How do you grip a surface where oily and charged groups sit side by side? This site on a GIY-YIG nuclease family protein from Alphaproteobacteria mixes leucines and aromatic rings with acidic and basic side chains. A binder has to cover the greasy parts without stranding the polar ones away from water.

Our binder is a nanobody. Nothing here is measured in a lab: both the structures and the effects on binding are computational predictions.

Target: MRTYFVYILASQPHGTLYVGVTNDLLSRVEAHRNGEGSKFTSRYNVGLLVHYELFTDIEQAIQREKSLKRYRRDWKINLIERENPNWQDLYPKLRALPGNASDAPGAGLGPRDKPEDDNG

Starting nanobody: QLQLVESGGGLVQPGGSLRLSCEASGFTVSNFSMGWYRQAPGKQRELVAFIKFLGSTNYADSVKGRFTISRDNAKNTVYLQMNSLRPEDTAIYYCAALVVARGGAYYYWGKGTPVTVSS

Computed backbone of the complex, before any changes:
Amino acid sequence: MRTYFVYILASQPHGTLYVGVTNDLLSRVEAHRNGEGSKFTSRYNVGLLVHYELFTDIEQAIQREKSLKRYRRDWKINLIERENPNWQDLYPKLRALPGNASDAPGAGLGPRDKPEDDNG
Amino acid sequence: QLQLVESGGGLVQPGGSLRLSCEASGFTVSNFSMGWYRQAPGKQRELVAFIKFLGSTNYADSVKGRFTISRDNAKNTVYLQMNSLRPEDTAIYYCAALVVARGGAYYYWGKGTPVTVSS
Repeated sequence: MRTYFVYILASQPHGTLYVGVTNDLLSRVEAHRNGEGSKFTSRYNVGLLVHYELFTDIEQAIQREKSLKRYRRDWKINLIERENPNWQDLYPKLRALPGNASDAPGAGLGPRDKPEDDNG
Repeated sequence: QLQLVESGGGLVQPGGSLRLSCEASGFTVSNFSMGWYRQAPGKQRELVAFIKFLGSTNYADSVKGRFTISRDNAKNTVYLQMNSLRPEDTAIYYCAALVVARGGAYYYWGKGTPVTVSS
């Protein structure tokens, strides 16, 4: 089963925002945080993961990403704050989950899927 | 050791309701994105409902308005309230915890609880 993510990065609370889509959220966000994700995110120090949405259909994920890119800035801010009012950086919490430390996940009891490459 | 234990499945008539429970041990459900998936015989496993660790929810189109995912952090449990059940909802229902790792998303799965909707 394949999982796709539409995500929003921020430079800081209420800062510069970036919308992306990926099948490998952790690696993609790490690339952005290391200045290797895009010219935009590197130039504006955009690397705080403040929002993400899950999809199992790649076309729905792409359409959502396009829709979010067209959102007015205040609509994006409202979307973020509905779930994440304090603009918490979600990346350290995702990275700290079991099986994410520095190795491949080792503790799953069920089937695992790897997603297709992303458009982000 | 991480474990997910589903319960609440069974036989129900069309139009009926069931509430599935998924009790987690070895981790705190509010720190993870949690989901319910289902698999009918001869079909691929599909997402039913999903709750992110900050609390927002997503549903498959086929269950919107009929099913509700929720969690009770004090009991470390995730629920799926299933209303207006149809024969098409017959499946084994699996609880899952999402793990995001390098290379993609992975899931810890429960063993499943069967649901049969039949007159």

Numbering runs sequentially along each chain, without an antibody scheme. Every change is to the nanobody, and each mutant is compared with the parent sequence, the best design so far.

## Mutant 1: F32Y

How is binding affected by F32Y?

Prediction: It isn't, really. In CDR1, F32 rests against target L97 and P98. Tyrosine keeps only L97, and two CDR3 contacts slip away, apparently at little cost. The parent sequence stays.

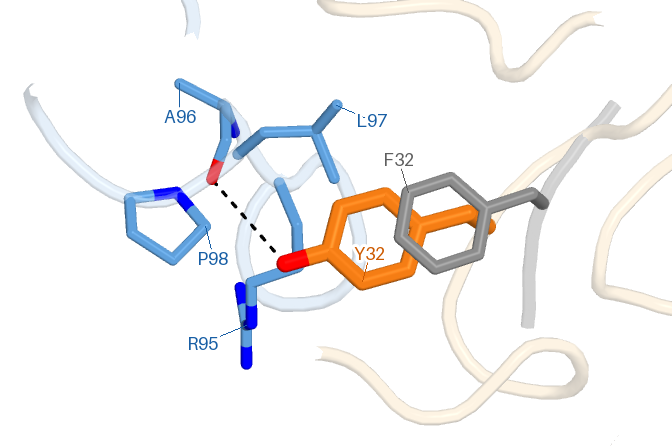
F32Y near target L97 and P98, with the old side chain gray, the new one orange and target residues blue. Dashes in these pictures mark polar contacts in a single prediction; the text counts only contacts that most of the models share.

## Mutant 2: V100Y

Does V100Y help or harm binding?

Prediction: It harms. V100, in CDR3, nestles against hydrophobic target F5 and L94. The mutant cannot be placed reliably, but tyrosine may be too bulky for this spot.

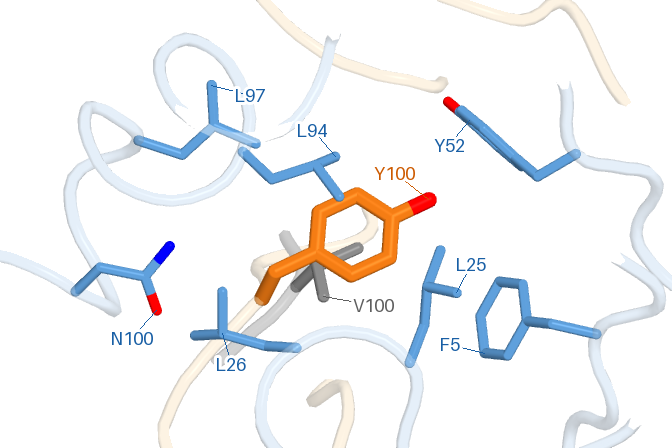
V100Y among target F5, L25, Y52 and L94.

## Mutant 3: A105L

Is A105L deleterious to binding?

Prediction: Yes. The methyl group of A105 in CDR3 touches target T3 and F5. Leucine may crowd them, though there is no dependable structure to check.

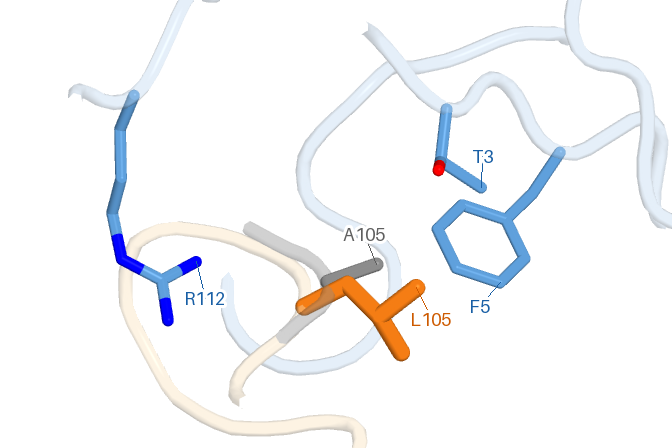
A105L beside target T3, F5 and R112.

## Mutant 4: K52H/R102G

How does K52H/R102G affect binding?

Prediction: Very negatively. K52 in CDR2 forms a salt bridge with target E83 and a hydrogen bond to the backbone of target Y52, while R102 in CDR3 pairs with target E30. The mutant's placement is uncertain, and either change could be responsible.

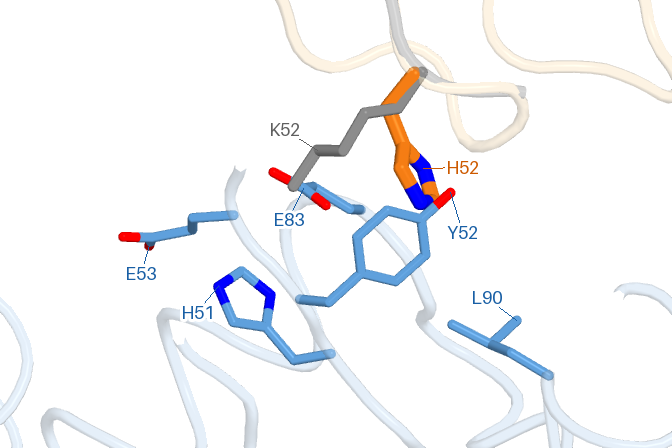
K52H overlaid on the parent's pose, near target Y52 and E83.

## Mutant 5: K52S/V100Y

Is K52S/V100Y a help or a hindrance?

Prediction: A hindrance. Serine cannot reproduce lysine's salt bridge, but V100Y is already unfavorable alone. With no trustworthy model of the complex, we learn little about serine itself.

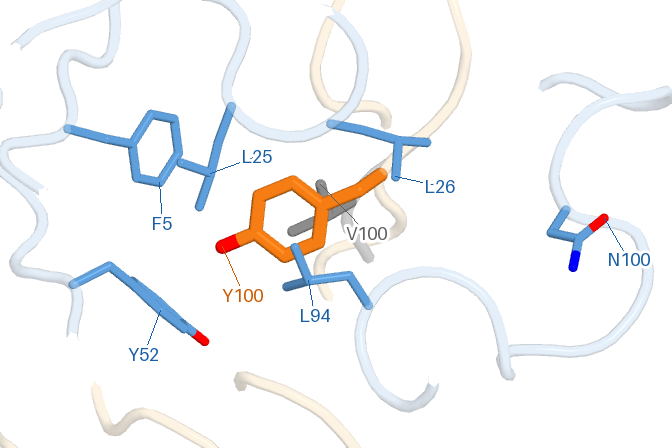
The V100Y change near target F5, Y52 and L94.

## Mutant 6: V99Y/A105W

Is V99Y/A105W bad for binding?

Prediction: Yes. In the parent's CDR3, V99 touches target P98, and A105 touches target T3 and F5. Two large rings may be hard to accommodate, although where they would sit is unresolved.

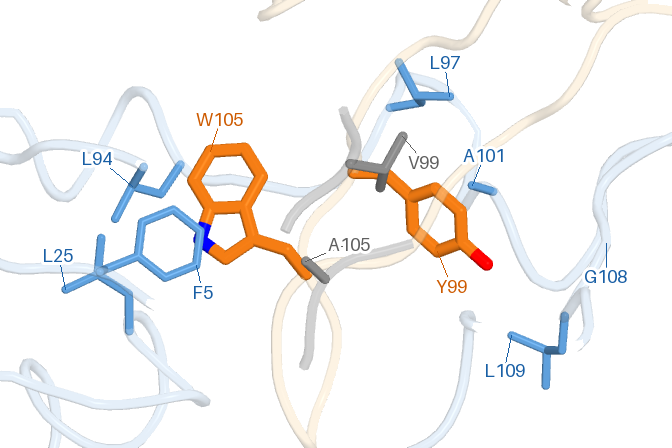
V99Y/A105W with target F5, L94, L97 and L109.

## Mutant 7: S33R/S56T

How does binding respond to S33R/S56T?

Prediction: Negatively. S33 in CDR1 hydrogen-bonds to target Y52, and S56 in CDR2 to target E83. Larger side chains might disturb either bond, but the new contacts cannot be assigned.

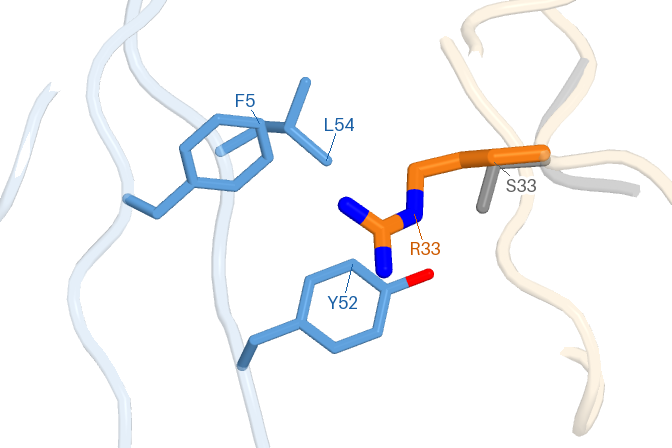
S33R overlaid on the parent's pose, near target F5, Y52 and L54.

## Mutant 8: V100I/A101V

Does V100I/A101V help or harm?

Prediction: It helps. I100 keeps valine's contact with target F5, trades target L94 for L25, L26 and Y52, and makes a backbone hydrogen bond to target N100. V101, like the alanine before it, only grazes the surface.

The nanobody shifts, costing its F32 and F53 some contacts. Fuller hydrophobic packing plausibly outweighs that, though neither change is tested alone. This becomes the parent sequence.

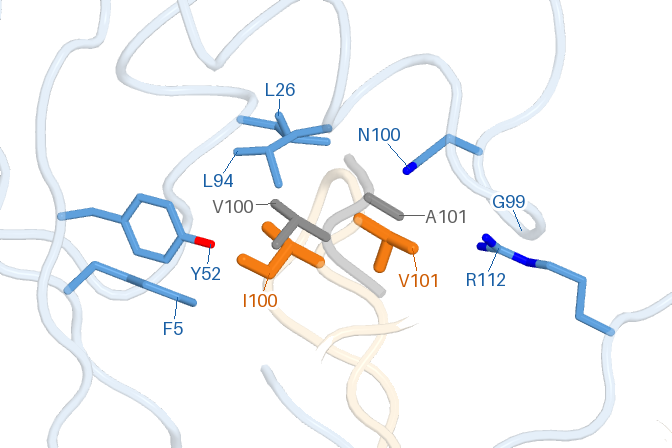
V100I/A101V near target F5, L26, Y52 and N100.

## Mutant 9: K52T

Is K52T deleterious to binding?

Prediction: No, it is highly advantageous. Threonine still touches target Y52 but gives up lysine's hydrogen bond to that residue's backbone and its salt bridge with target E83. The nanobody resettles: framework L47 gains packing and a backbone hydrogen bond with target T56, F50 reaches target Y52, and I100 leaves target L26.

A compact, branched side chain may permit a better overall fit, worth more than the salt bridge. K52T joins the parent sequence.

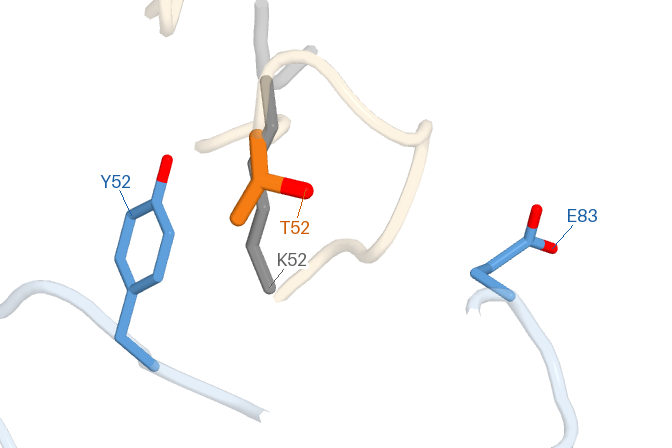
K52T beside target Y52 and E83.

## Mutant 10: N58A

What does N58A do to binding?

Prediction: It weakens it sharply. N58 in CDR2 lies against target E53 and hydrogen-bonds to the backbone of target L54. Alanine's side chain cannot make that bond, a likely reason for the loss, though no reliable pose emerges.

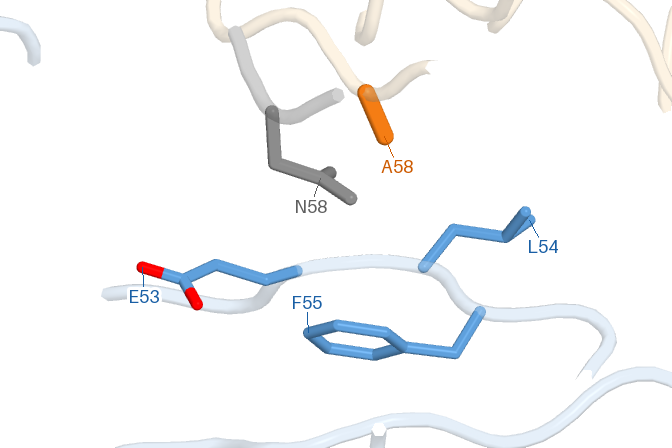
N58A alongside target E53, L54 and F55.

## Mutant 11: S33I/F53H

Does S33I/F53H help or hurt?

Prediction: It hurts badly. I33 touches target Y52 without serine's hydrogen bond. In CDR2, F53 spans target L90, K93 and L94, whereas histidine keeps only K93. The nanobody moves, gaining some packing but losing the hydrogen bonds made by its L47, N58 and D61. Either change could drive this.

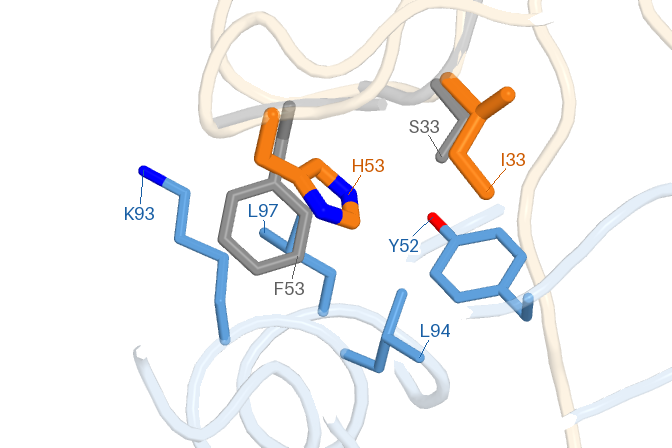
S33I/F53H near target Y52, K93 and L94, with the parent overlaid on the new pose.

## Mutant 12: T52N/I100V

Is T52N/I100V detrimental?

Prediction: Yes, severely. N52 keeps threonine's contact with target Y52 and adds a hydrogen bond to its backbone, while the shorter V100 loses touch with that tyrosine. These modest differences do not readily explain so large a drop.

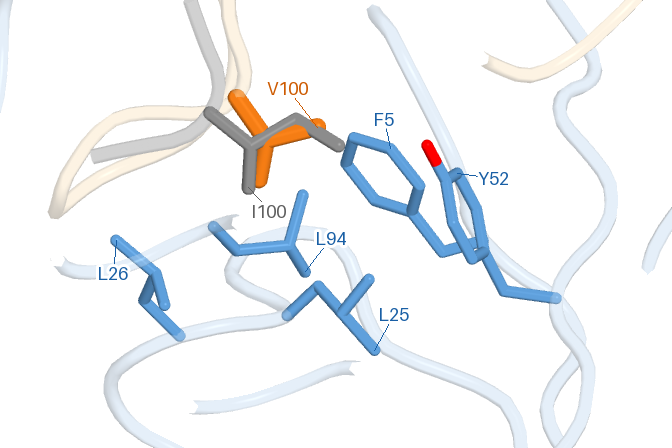
The I100V change among target F5, L25, Y52 and L94.

## Mutant 13: F53D/A105R

How is binding affected by F53D/A105R?

Prediction: Very negatively. Aspartate puts a charge where F53 meets target L90, K93 and L94, and arginine puts another where A105 brushes target F5. Charges probably suit these largely oily surroundings poorly, but the mutant's arrangement is uncertain and the effects cannot be separated.

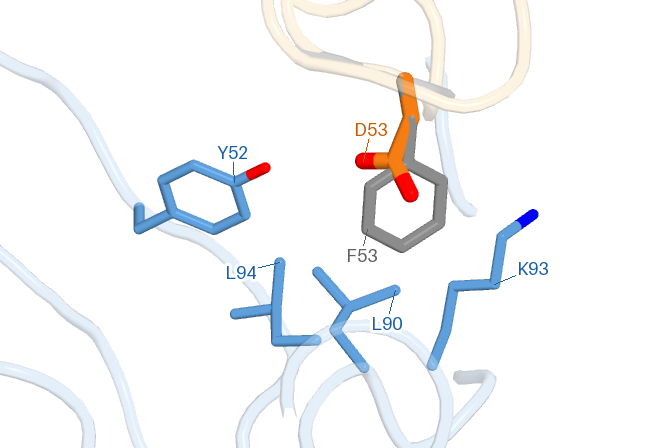
F53D overlaid on the parent's pose, near target L90, K93 and L94.

## Mutant 14: T52H/V101A

Does T52H/V101A strengthen or weaken binding?

Prediction: It weakens it greatly. H52 adds a hydrogen bond to target Y52 and contact with target L90, while A101 loses valine's packing against target N100. The pose changes, and the nanobody's F53, N58 and D61 all lose interactions. Local gains may come at the expense of the wider fit.

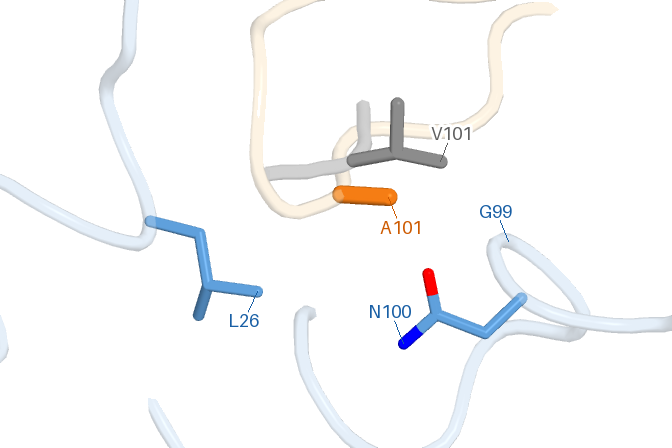
The V101A change near target L26, G99 and N100.

## Mutant 15: F32Y/S33D

Is F32Y/S33D deleterious?

Prediction: No, it is advantageous. Where F32 only skims target P98, Y32 settles against target L109. D33 preserves the hydrogen bond to target Y52 and adds packing there.

F32Y was neutral earlier, which hints at a role for aspartate, but that was a different parent with different tyrosine contacts. Both changes enter the parent sequence.

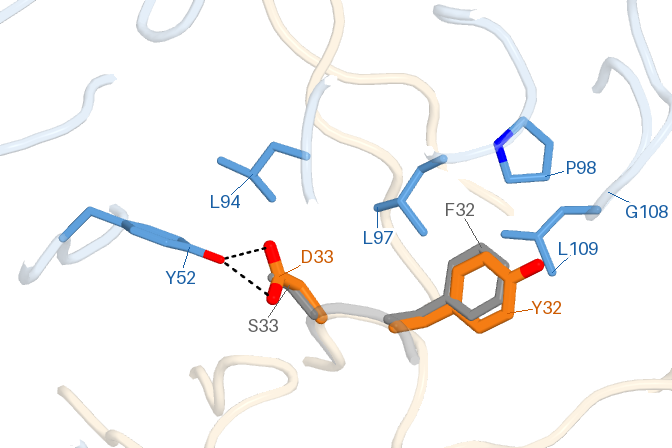
F32Y/S33D with target Y52, P98 and L109.

## Mutant 16: Y107E

How does Y107E affect binding?

Prediction: Hardly at all. This CDR3 position keeps its contact with target M1 but loses its hydrogen bond to target T3, suggesting that bond is dispensable. Elsewhere, F50 gains target E53 and R45 leaves target M1. The parent sequence stands.

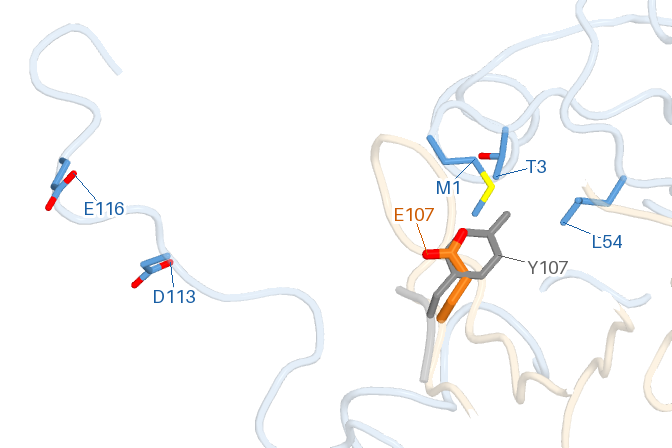
Y107E near target M1, T3 and D113.

## Mutant 17: I100V

Does I100V help or harm?

Prediction: Neither, really. Valine retains target F5, L25 and L94, losing the contact with target Y52 and the backbone hydrogen bond to target N100. That points to T52N as the likelier problem in mutant 12, although the parent has since changed. I100 stays.

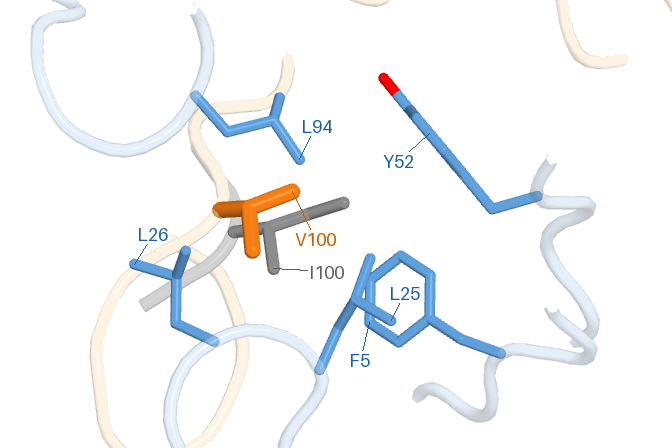
I100V surrounded by target F5, L25, Y52 and L94.

## What this target wants

The best design is mutant 15, which carries F32Y/S33D/K52T/V100I/A101V and is predicted to bind far better than the starting nanobody.

Final nanobody: QLQLVESGGGLVQPGGSLRLSCEASGFTVSNYDMGWYRQAPGKQRELVAFITFLGSTNYADSVKGRFTISRDNAKNTVYLQMNSLRPEDTAIYYCAALVIVRGGAYYYWGKGTPVTVSS

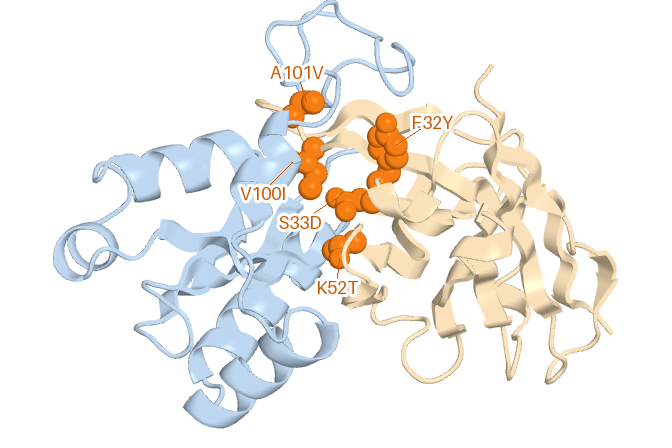
The final complex, with the target pale blue, the nanobody pale orange and side chains that differ from the start as orange spheres.

The predictions favor a close fit around target Y52. That means threonine at binder position 52, the clearest single gain, and a small hydrogen-bonding residue at 33, best as aspartate paired with Y32. They also favor hydrophobic cover: phenylalanine at 53 against target L90, K93 and L94, and isoleucine or valine at 100 against target F5, L25 and L94, with V101 alongside.

Among polar contacts, the models support keeping N58 for its bond to the target's backbone. R102 retains its salt bridge with target E30, though its value is never isolated. Position 107 is more forgiving.

The predictions discourage tyrosine at 100 and bulk at 105. Histidine or asparagine at 52, isoleucine or arginine at 33, and polar replacements at 53 also fare poorly, though only tested in pairs. An extra hydrogen bond or salt bridge does not guarantee better predicted binding, so judge each change by how the whole interface settles around it.